# Nanobody mutations against an archaeal AsnC/Lrp ligand-binding domain protein

A valine projects from a helix of the target, and the starting nanobody gathers aromatic side chains around it. The target is an archaeal transcription regulator AsnC/Lrp ligand binding domain-containing protein, and the site spans this helical surface and the neighbouring strands. All structures and changes in binding described here are computational predictions, not experimental observations.

Target sequence: MRRLELMELSGSVKAVLHLFVESGKLEDVCERLAKLPQTLDVYEVTGEYDIIAIIAVSSVEELRKFTSKVLPSVEGVKSSVTSVILHTHKRNGVETWE

Starting nanobody (VHH): QVQLQESGGGLVQAGGSLRLSCAASGSTFNIVWMGWYRQAPGKEREQVAGIFINGRTYYADSVKGRFTISRDNDTVYLQMNSLKPEDTAVYYCAALVNDYSRRGDLRFYWGQGTQVTVSS

The two are predicted to dock like this:
Amino acid sequence: MRRLELMELSGSVKAVLHLFVESGKLEDVCERLAKLPQTLDVYEVTGEYDIIAIIAVSSVEELRKFTSKVLPSVEGVKSSVTSVILHTHKRNGVETWE
Amino acid sequence: QVQLQESGGGLVQAGGSLRLSCAASGSTFNIVWMGWYRQAPGKEREQVAGIFINGRTYYADSVKGRFTISRDNDTVYLQMNSLKPEDTAVYYCAALVNDYSRRGDLRFYWGQGTQVTVSS
């Protein structure tokens, strides 16, 4: 049973953005990210990064376009790291099959 | 740096099959996705199929049920069955690589392409 249930079909790709921002730009960057249609979540965080955001796009090609065109257009970002979400095990307290 | 080398293209009659291969070399340990794009004359390059490092796959609607992507280590294969003249294109292997440096972002690498021609 478990061997046969691993076939997953997904039309979407999700990724975690980790952003460092220029001094004084945190609110502006968060607002810009929150208005992007690809953005699911935007968090101001402590630690190594200033912002963590979750994005979803329809394909790897759309992820490529997002990281090469959309994200660089956000003024105030010093640097970013994008981590592709390979599988979602639990979301909002609920286990998932993603 | 990642280098991609495609093989397996050629001329085939409609209804026939081809198997494309793409071997990745270089700094391959951070590859998180490999896949295939194609470009026909006068058309934009389009994603055909892809496979993530965890085995999750994607297929364009135009090839579902006819094409199968698979992976063995740093080599990806595209089995193309029931080929149609509209599948005629240059097929490009691609790889998506995580760069974990502070300047790092996803890096996208391309092969040089292999021609697939399907005659009626």
């Amino acid at each position: 049973m478990r061997r046969l249930e691993l076939m997953e079909l997904s039309g979407s790709v999700k990724a975690v953005l980790h952003l460092f921002v220029e001094s004084g730009k945190l609110e502006d960057v968060c607002e810009r990210l929150a208005k992007l249609p690809q953005t699911l979540d935007v968090y101001e965080v402590t630690g190594e990064y200033d912002i963590i955001a979750i994005i979803a796009v329809s394909s790897v090609e759309e992820l490529r376009k997002f990281t090469s065109k959309v994200l660089p257009s956000v003024e105030g970002v010093k640097s970013s790291v994008t981590s592709v979400i390979l599988h979602t095990h639990k979301r909002n307290g609920v286990e998932t099959w993603e | 740096q990642v280098q991609l080398q495609e093989s397996g293209g050629g001329l085939v009659q409609a209804g026939g099959s081809l198997r494309l291969s793409c071997a990745a070399s270089g700094s391959t340990f951070n590859i998180v996705w490999m896949g295939w794009y194609r470009q026909a004359p006068g058309k934009e390059r389009e994603q055909v199929a892809g496979i993530f490092i965890n085995g999750r796959t994607y297929y364009a609607d135009s090839v579902k049920g006819r094409f199968t992507i698979s992976r063995d280590n740093d080599t990806v294969y595209l089995q193309m069955n029931s080929l149609k003249p509209e599948d005629t294109a240059v097929y490009y292997c691609a790889a998506l690589v995580n760069d974990y440096s502070r300047r790092g972002d996803l890096r996208f690498y391309w092969g040089q392409g292999t021609q697939v021609t399907v005659s009626s």

Numbering runs sequentially along each chain, without an antibody scheme. The valine is target Val60, met by binder Trp33 from CDR1, Phe52 from CDR2 and Phe108 from CDR3. Framework Tyr37 and Gln47 hydrogen-bond to target Glu61, while binder Ile53 and Asn54 meet target Leu86. Each step mutates the nanobody that ranks highest so far, called the reference.

1. Asp105 to Gly with Phe108 to Gly, both in CDR3, ranks lower than the starting design. Asp105 only grazes target Ser80, but Phe108 lies against target Val60 and Arg64. The variant cannot be placed reliably on the target. Losing the ring and loosening the loop with glycines are both plausible causes, and the pair is dropped.

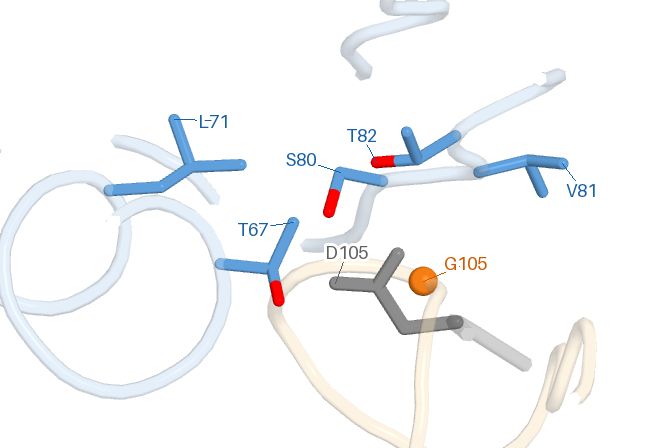
Asp105 to Gly, with the old side chain in gray, the new residue in orange and target Thr67, Leu71, Ser80, Val81 and Thr82 in blue. Here and below, any dashes link polar atoms that lie close in one sampled model; the text follows the consensus of the predictions, so the two can differ.

2. Leu96 to Gln with Arg102 to Thr, also in CDR3, is predicted to bind worse. In the reference, Leu96 sits at the edge of contact with target Val60, Leu63 and Val84, while Arg102 has no lasting partner. No dependable complex emerges for the variant. A polar amide facing that hydrophobic patch is the likelier problem, though the mutations are not separated.

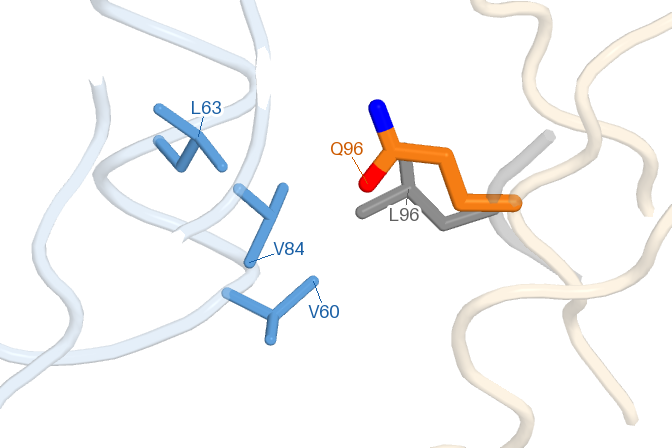
Leu96 to Gln, laid onto the earlier design's pose, beside target Val60, Leu63 and Val84.

3. Val32 to Pro in CDR1 with Phe52 to Met in CDR2 leaves the ranking about the same. Val32 brushes target Leu86, whereas proline settles against target Val84. Phe52 is nested among target Val13, Val60, Val84 and Leu86, but methionine loses Val13 and only skims the rest. A gain in one loop may offset a loss in the other. Neither mutation is kept.

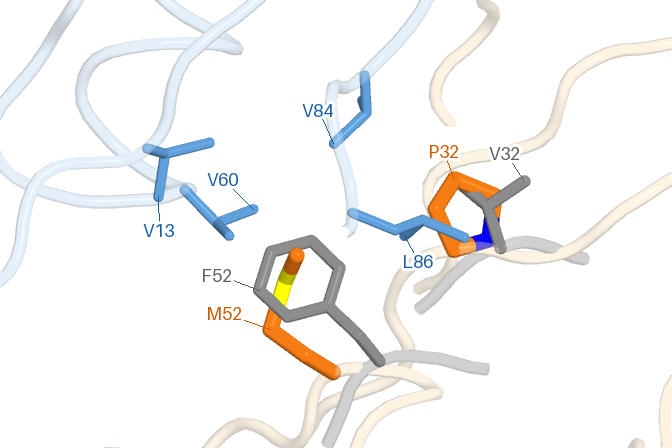
Phe52 to Met and Val32 to Pro, with target Val13, Val60, Val84 and Leu86.

4. Phe52 to Tyr with Arg56 to Leu, both in CDR2, underperforms in silico. Tyrosine adds a hydroxyl to a ring surrounded by aliphatic side chains, where it may find no hydrogen-bond partner. Leucine removes a charge lying loosely along target Ser10, Ser12, Val13, Ile85 and Leu86. The variant's binding mode is uncertain, so either could be responsible.

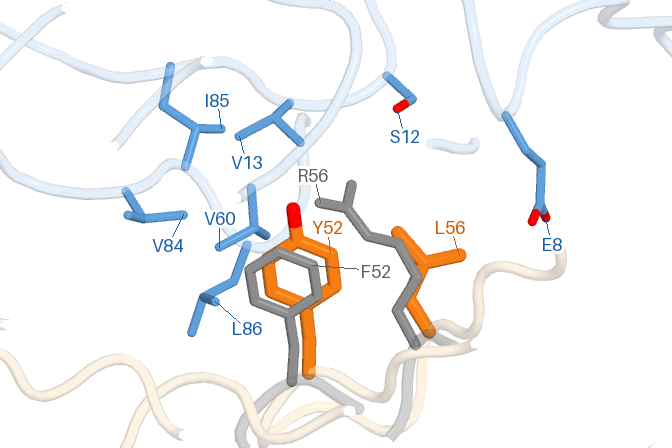
Phe52 to Tyr and Arg56 to Leu, with target residues including Ser12, Val13, Val60 and Leu86.

5. Arg102 to Met with Phe108 to Tyr is predicted to be tolerated, with no real change in rank. Binder position 102 makes no persistent contact with either side chain. Tyr108 still rests against target Arg64 but gives up the packing on Val60. The design apparently absorbs that loss, and the reference stays as it is.

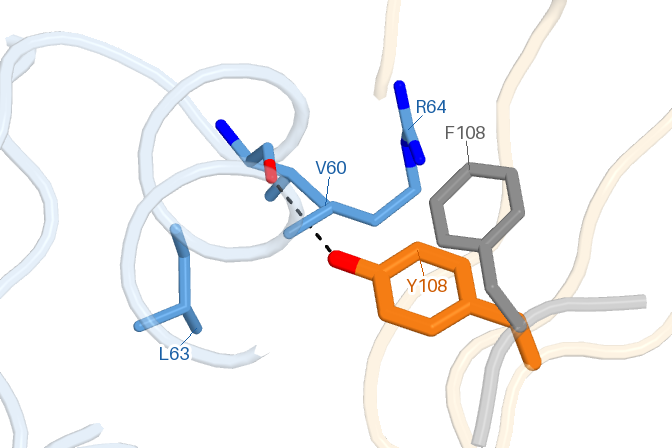
Phe108 to Tyr beside target Val60, Leu63 and Arg64.

6. With Asn98 to Tyr and Arg102 to Asn in CDR3, the nanobody is less likely to bind, by the model. Asn98 lightly touches Thr82 on a target strand, and the variant finds no convincing placement. Since Arg102 has no stable contact and can be exchanged for methionine, suspicion falls on the tyrosine, which may be too bulky beside the strand.

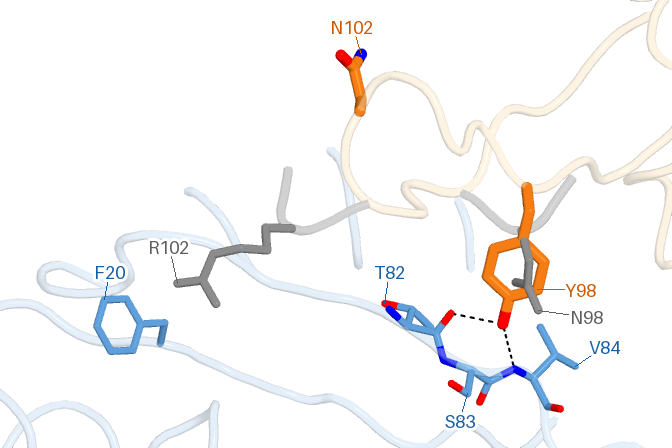
Asn98 to Tyr and Arg102 to Asn, with target Phe20, Thr82, Ser83 and Val84.

7. Trp33 to Val in CDR1 with Asn54 to Ala in CDR2 is predicted to be damaging. Trp33 covers target Val60, and Asn54 hydrogen-bonds to the backbone of target Leu86. Valine lacks the indole's reach, and alanine's side chain cannot hydrogen-bond. Both interactions are probably lost, although the modelled complex is too uncertain to show it.

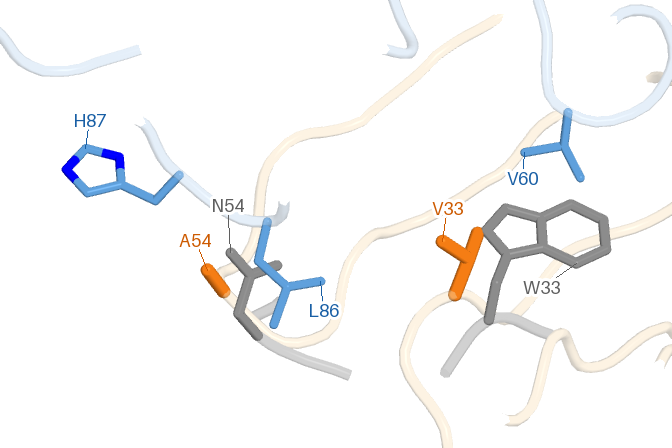
Trp33 to Val and Asn54 to Ala, with target Val60, Leu86 and His87.

8. Phe52 to Tyr, now paired with Leu106 to Asn in CDR3, ranks lower. Leu106 bridges helix and strand by lying against target Leu63, Thr82 and Val84, and Phe52 shares Val84. Both mutations bring polar groups to a largely nonpolar surface, a likely reason that no trustworthy pose results. Tyr52 has now fared worse in two combinations, but neither isolates it.

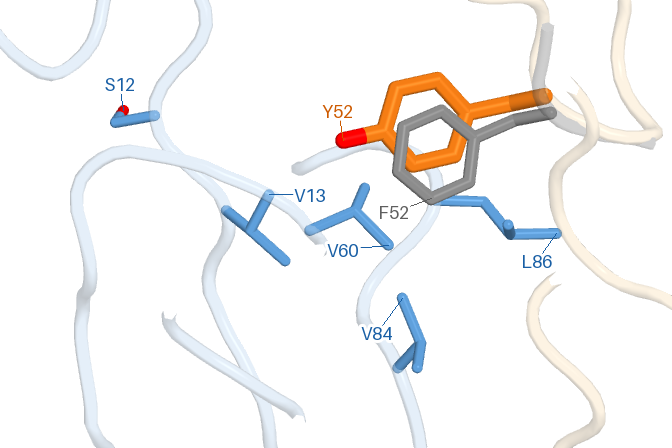
Phe52 to Tyr among target Ser12, Val13, Val60, Val84 and Leu86.

9. Leu96 to Met, alone, is predicted to bind better and becomes the reference. Leucine scarcely reaches target Val60, Leu63 and Val84, whereas methionine packs against them all. Its longer, unbranched side chain seems to close a gap while staying hydrophobic. Glutamine has similar reach, so step 2 suggests that length needs to come with nonpolar character.

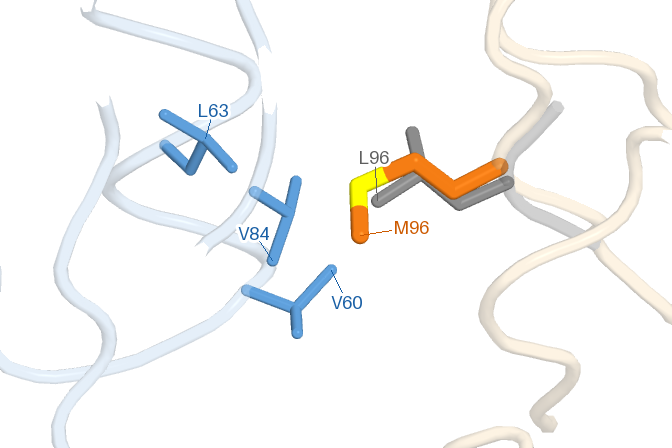
Leu96 to Met beside target Val60, Leu63 and Val84.

10. Val32 to Ile with Asp105 to Asn ranks level with the new reference. Ile32 trades a faint contact with target Leu86 for packing on Val84. Asn105 hydrogen-bonds to the target Thr82 backbone, where aspartate only brushes Ser80 and Val81. Binder Tyr58 also gains target Ser59, but binder Asn98 loses the bond it makes to the Thr82 backbone in the reference. These changes appear to cancel, and the pair is not adopted.

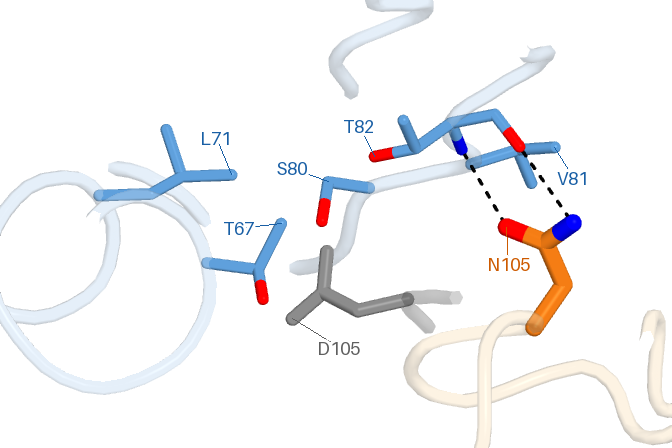
Asp105 to Asn, with target Thr67, Leu71, Ser80, Val81 and Thr82.

11. Asn98 to Phe with Phe108 to Tyr underperforms the reference in silico. Phe98 leans on target Ser83 but forfeits the hydrogen bond to the Thr82 backbone. Tyr108 again keeps target Arg64 and loses Val60. Binder Met96 also comes away from target Val60 and Leu63, and a contact between binder Tyr58 and target Ser59 does not make up for this. Read with steps 5 and 6, the result suggests that a ring fits poorly at position 98.

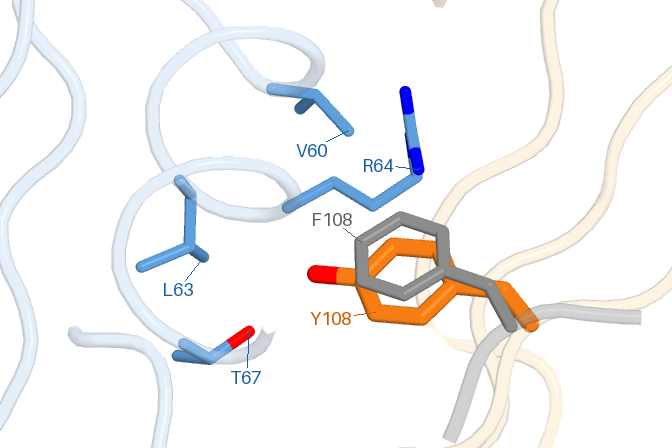
Phe108 to Tyr, with target Val60, Leu63, Arg64 and Thr67.

12. Trp33 to Leu with Ile53 to Trp ranks far lower. In the reference, Trp33 lies on target Val60 and Ile53 on target Leu86, while the variant has no well-defined position. Leucine may leave a void over the helix, and tryptophan may crowd the Leu86 loop. Keeping both positions hydrophobic is evidently not enough.

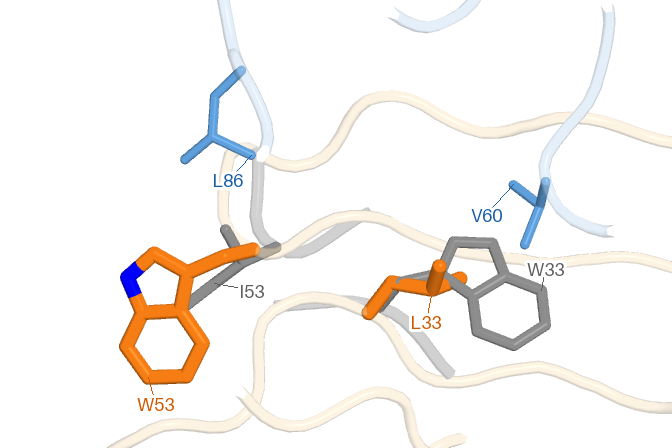
Trp33 to Leu and Ile53 to Trp, with target Val60 and Leu86.

13. Gly104 to Thr in CDR3 is predicted to be neutral. Glycine grazes target Val81 and Thr82, and threonine is just as tentative against Ser80 and Val81. Nearby, binder Tyr100 gains packing on target Val81, and binder Asp105 hydrogen-bonds to the backbone and side chain of target Thr82. The contacts do not explain why these additions bring no benefit. Glycine stays in the reference.

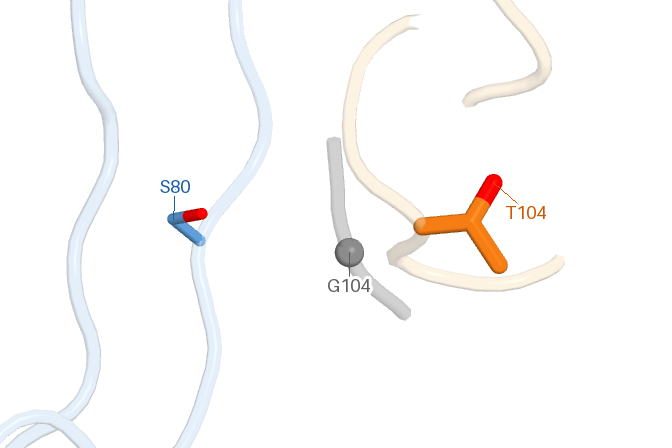
Gly104 to Thr beside target Ser80.

14. Arg56 to Glu with Gly104 to Asn outperforms the reference in silico, and both are carried forward. In the Met96 reference, Arg56 hydrogen-bonds to the target Ser12 backbone and forms a salt bridge with target Glu98. Glu56 gives these up and merely brushes target Leu86. Asn104, however, hydrogen-bonds to target Ser80, binder Arg103 pairs backbone to backbone with that serine, and binder Tyr100 and Asp105 close on target Val81. Better seating of CDR3 along the strand may outweigh the CDR2 losses, but neither mutation is tested alone.

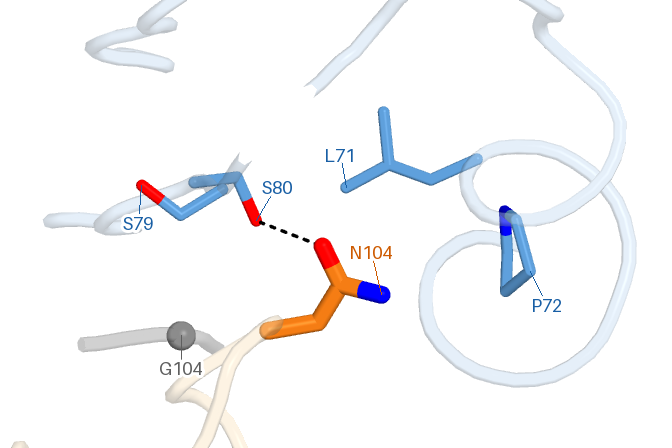
Gly104 to Asn, with target Leu71, Pro72, Ser79 and Ser80.

15. Asn104 to Ile with Arg107 to His, both in CDR3, is predicted to bind far better and becomes the reference. Ile104 exchanges the hydrogen bond to target Ser80 for packing on the helical residues Leu71 and Pro72. Binder position 107 has no consistent contact before or after, and binder Met96 loses its packing on target Val84. Burial of the leucine and proline is the natural explanation, although an indirect contribution from His107 cannot be excluded.

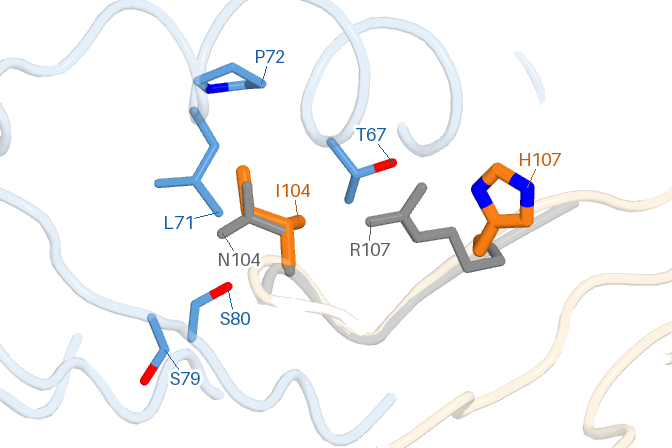
Asn104 to Ile and Arg107 to His, with target Thr67, Leu71, Pro72, Ser79 and Ser80.

16. Trp33 to Phe with Asn54 to Phe makes binding far less likely, by the model. In the reference, Trp33 still covers target Val60, and Asn54 now rests against target Leu86. The variant yields no credible complex and is discarded. A smaller ring may not replace the indole, or Phe54 may be too large beside the target loop.

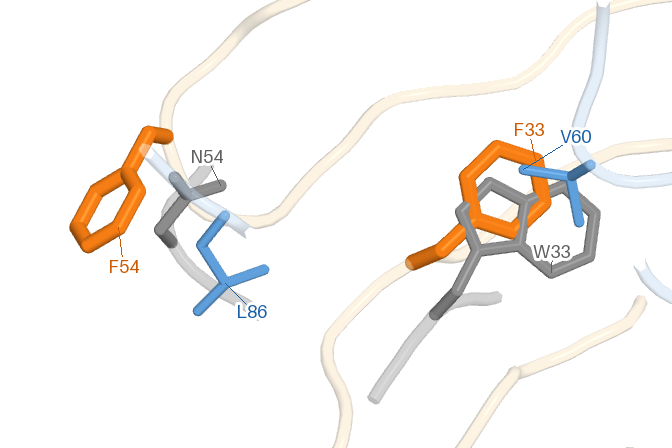
Trp33 to Phe and Asn54 to Phe, with target Val60 and Leu86.

The best design is the one from step 15, which ranks far higher than the start and has a confidently predicted interface. Its net mutations are Arg56 to Glu, Leu96 to Met, Gly104 to Ile and Arg107 to His.

Final nanobody: QVQLQESGGGLVQAGGSLRLSCAASGSTFNIVWMGWYRQAPGKEREQVAGIFINGETYYADSVKGRFTISRDNDTVYLQMNSLKPEDTAVYYCAAMVNDYSRRIDLHFYWGQGTQVTVSS

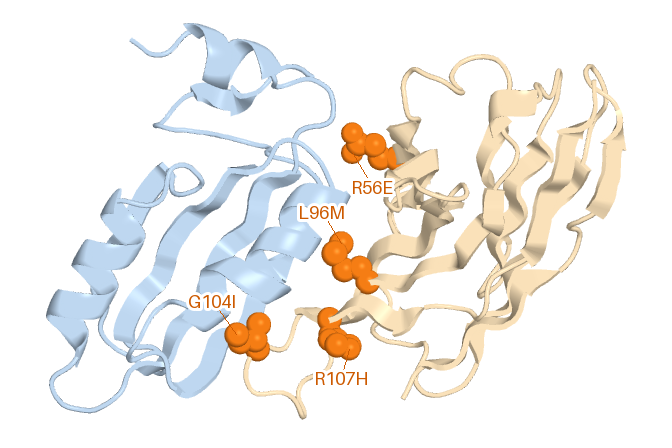
The whole final complex, with the target in pale blue, the binder in pale orange and side chains that differ from the start as orange spheres.

The predictions favor a closely fitted hydrophobic cover over target Val60, Leu63, Val84 and Leu86. The binder supplies aromatic rings at Trp33, Phe52 and Phe108, and aliphatic side chains at Ile53 and Leu106. Position 96 suits a long, flexible nonpolar residue, methionine there being the only gain traced to a single mutation. From the framework, polar Tyr37 and Gln47 hold target Glu61, and Trp110 joins Phe108 on target Arg64.

They also favor a CDR3 that follows the target strand. Binder Arg103 and Asp105 pair with the backbone of target Ser80, the compact amide of Asn98 bonds to the target Thr82 backbone, and Tyr100 covers target Val81. Arg103 further reaches along target Val77 to Ser79. From this footing, a hydrophobic side chain at binder position 104 can meet target Leu71 and Pro72, a contact that accompanies the largest predicted gain.

What to avoid is less certain, because it rests on paired mutations. The predictions disfavor designs that shrink binder Trp33, strip the ring from position 108, add polar groups at 52, 96 or 106, or put large rings at 53, 54 or 98. Binder positions 32, 102 and 107 appear more permissive, and extra hydrogen bonds do not by themselves ensure better predicted binding.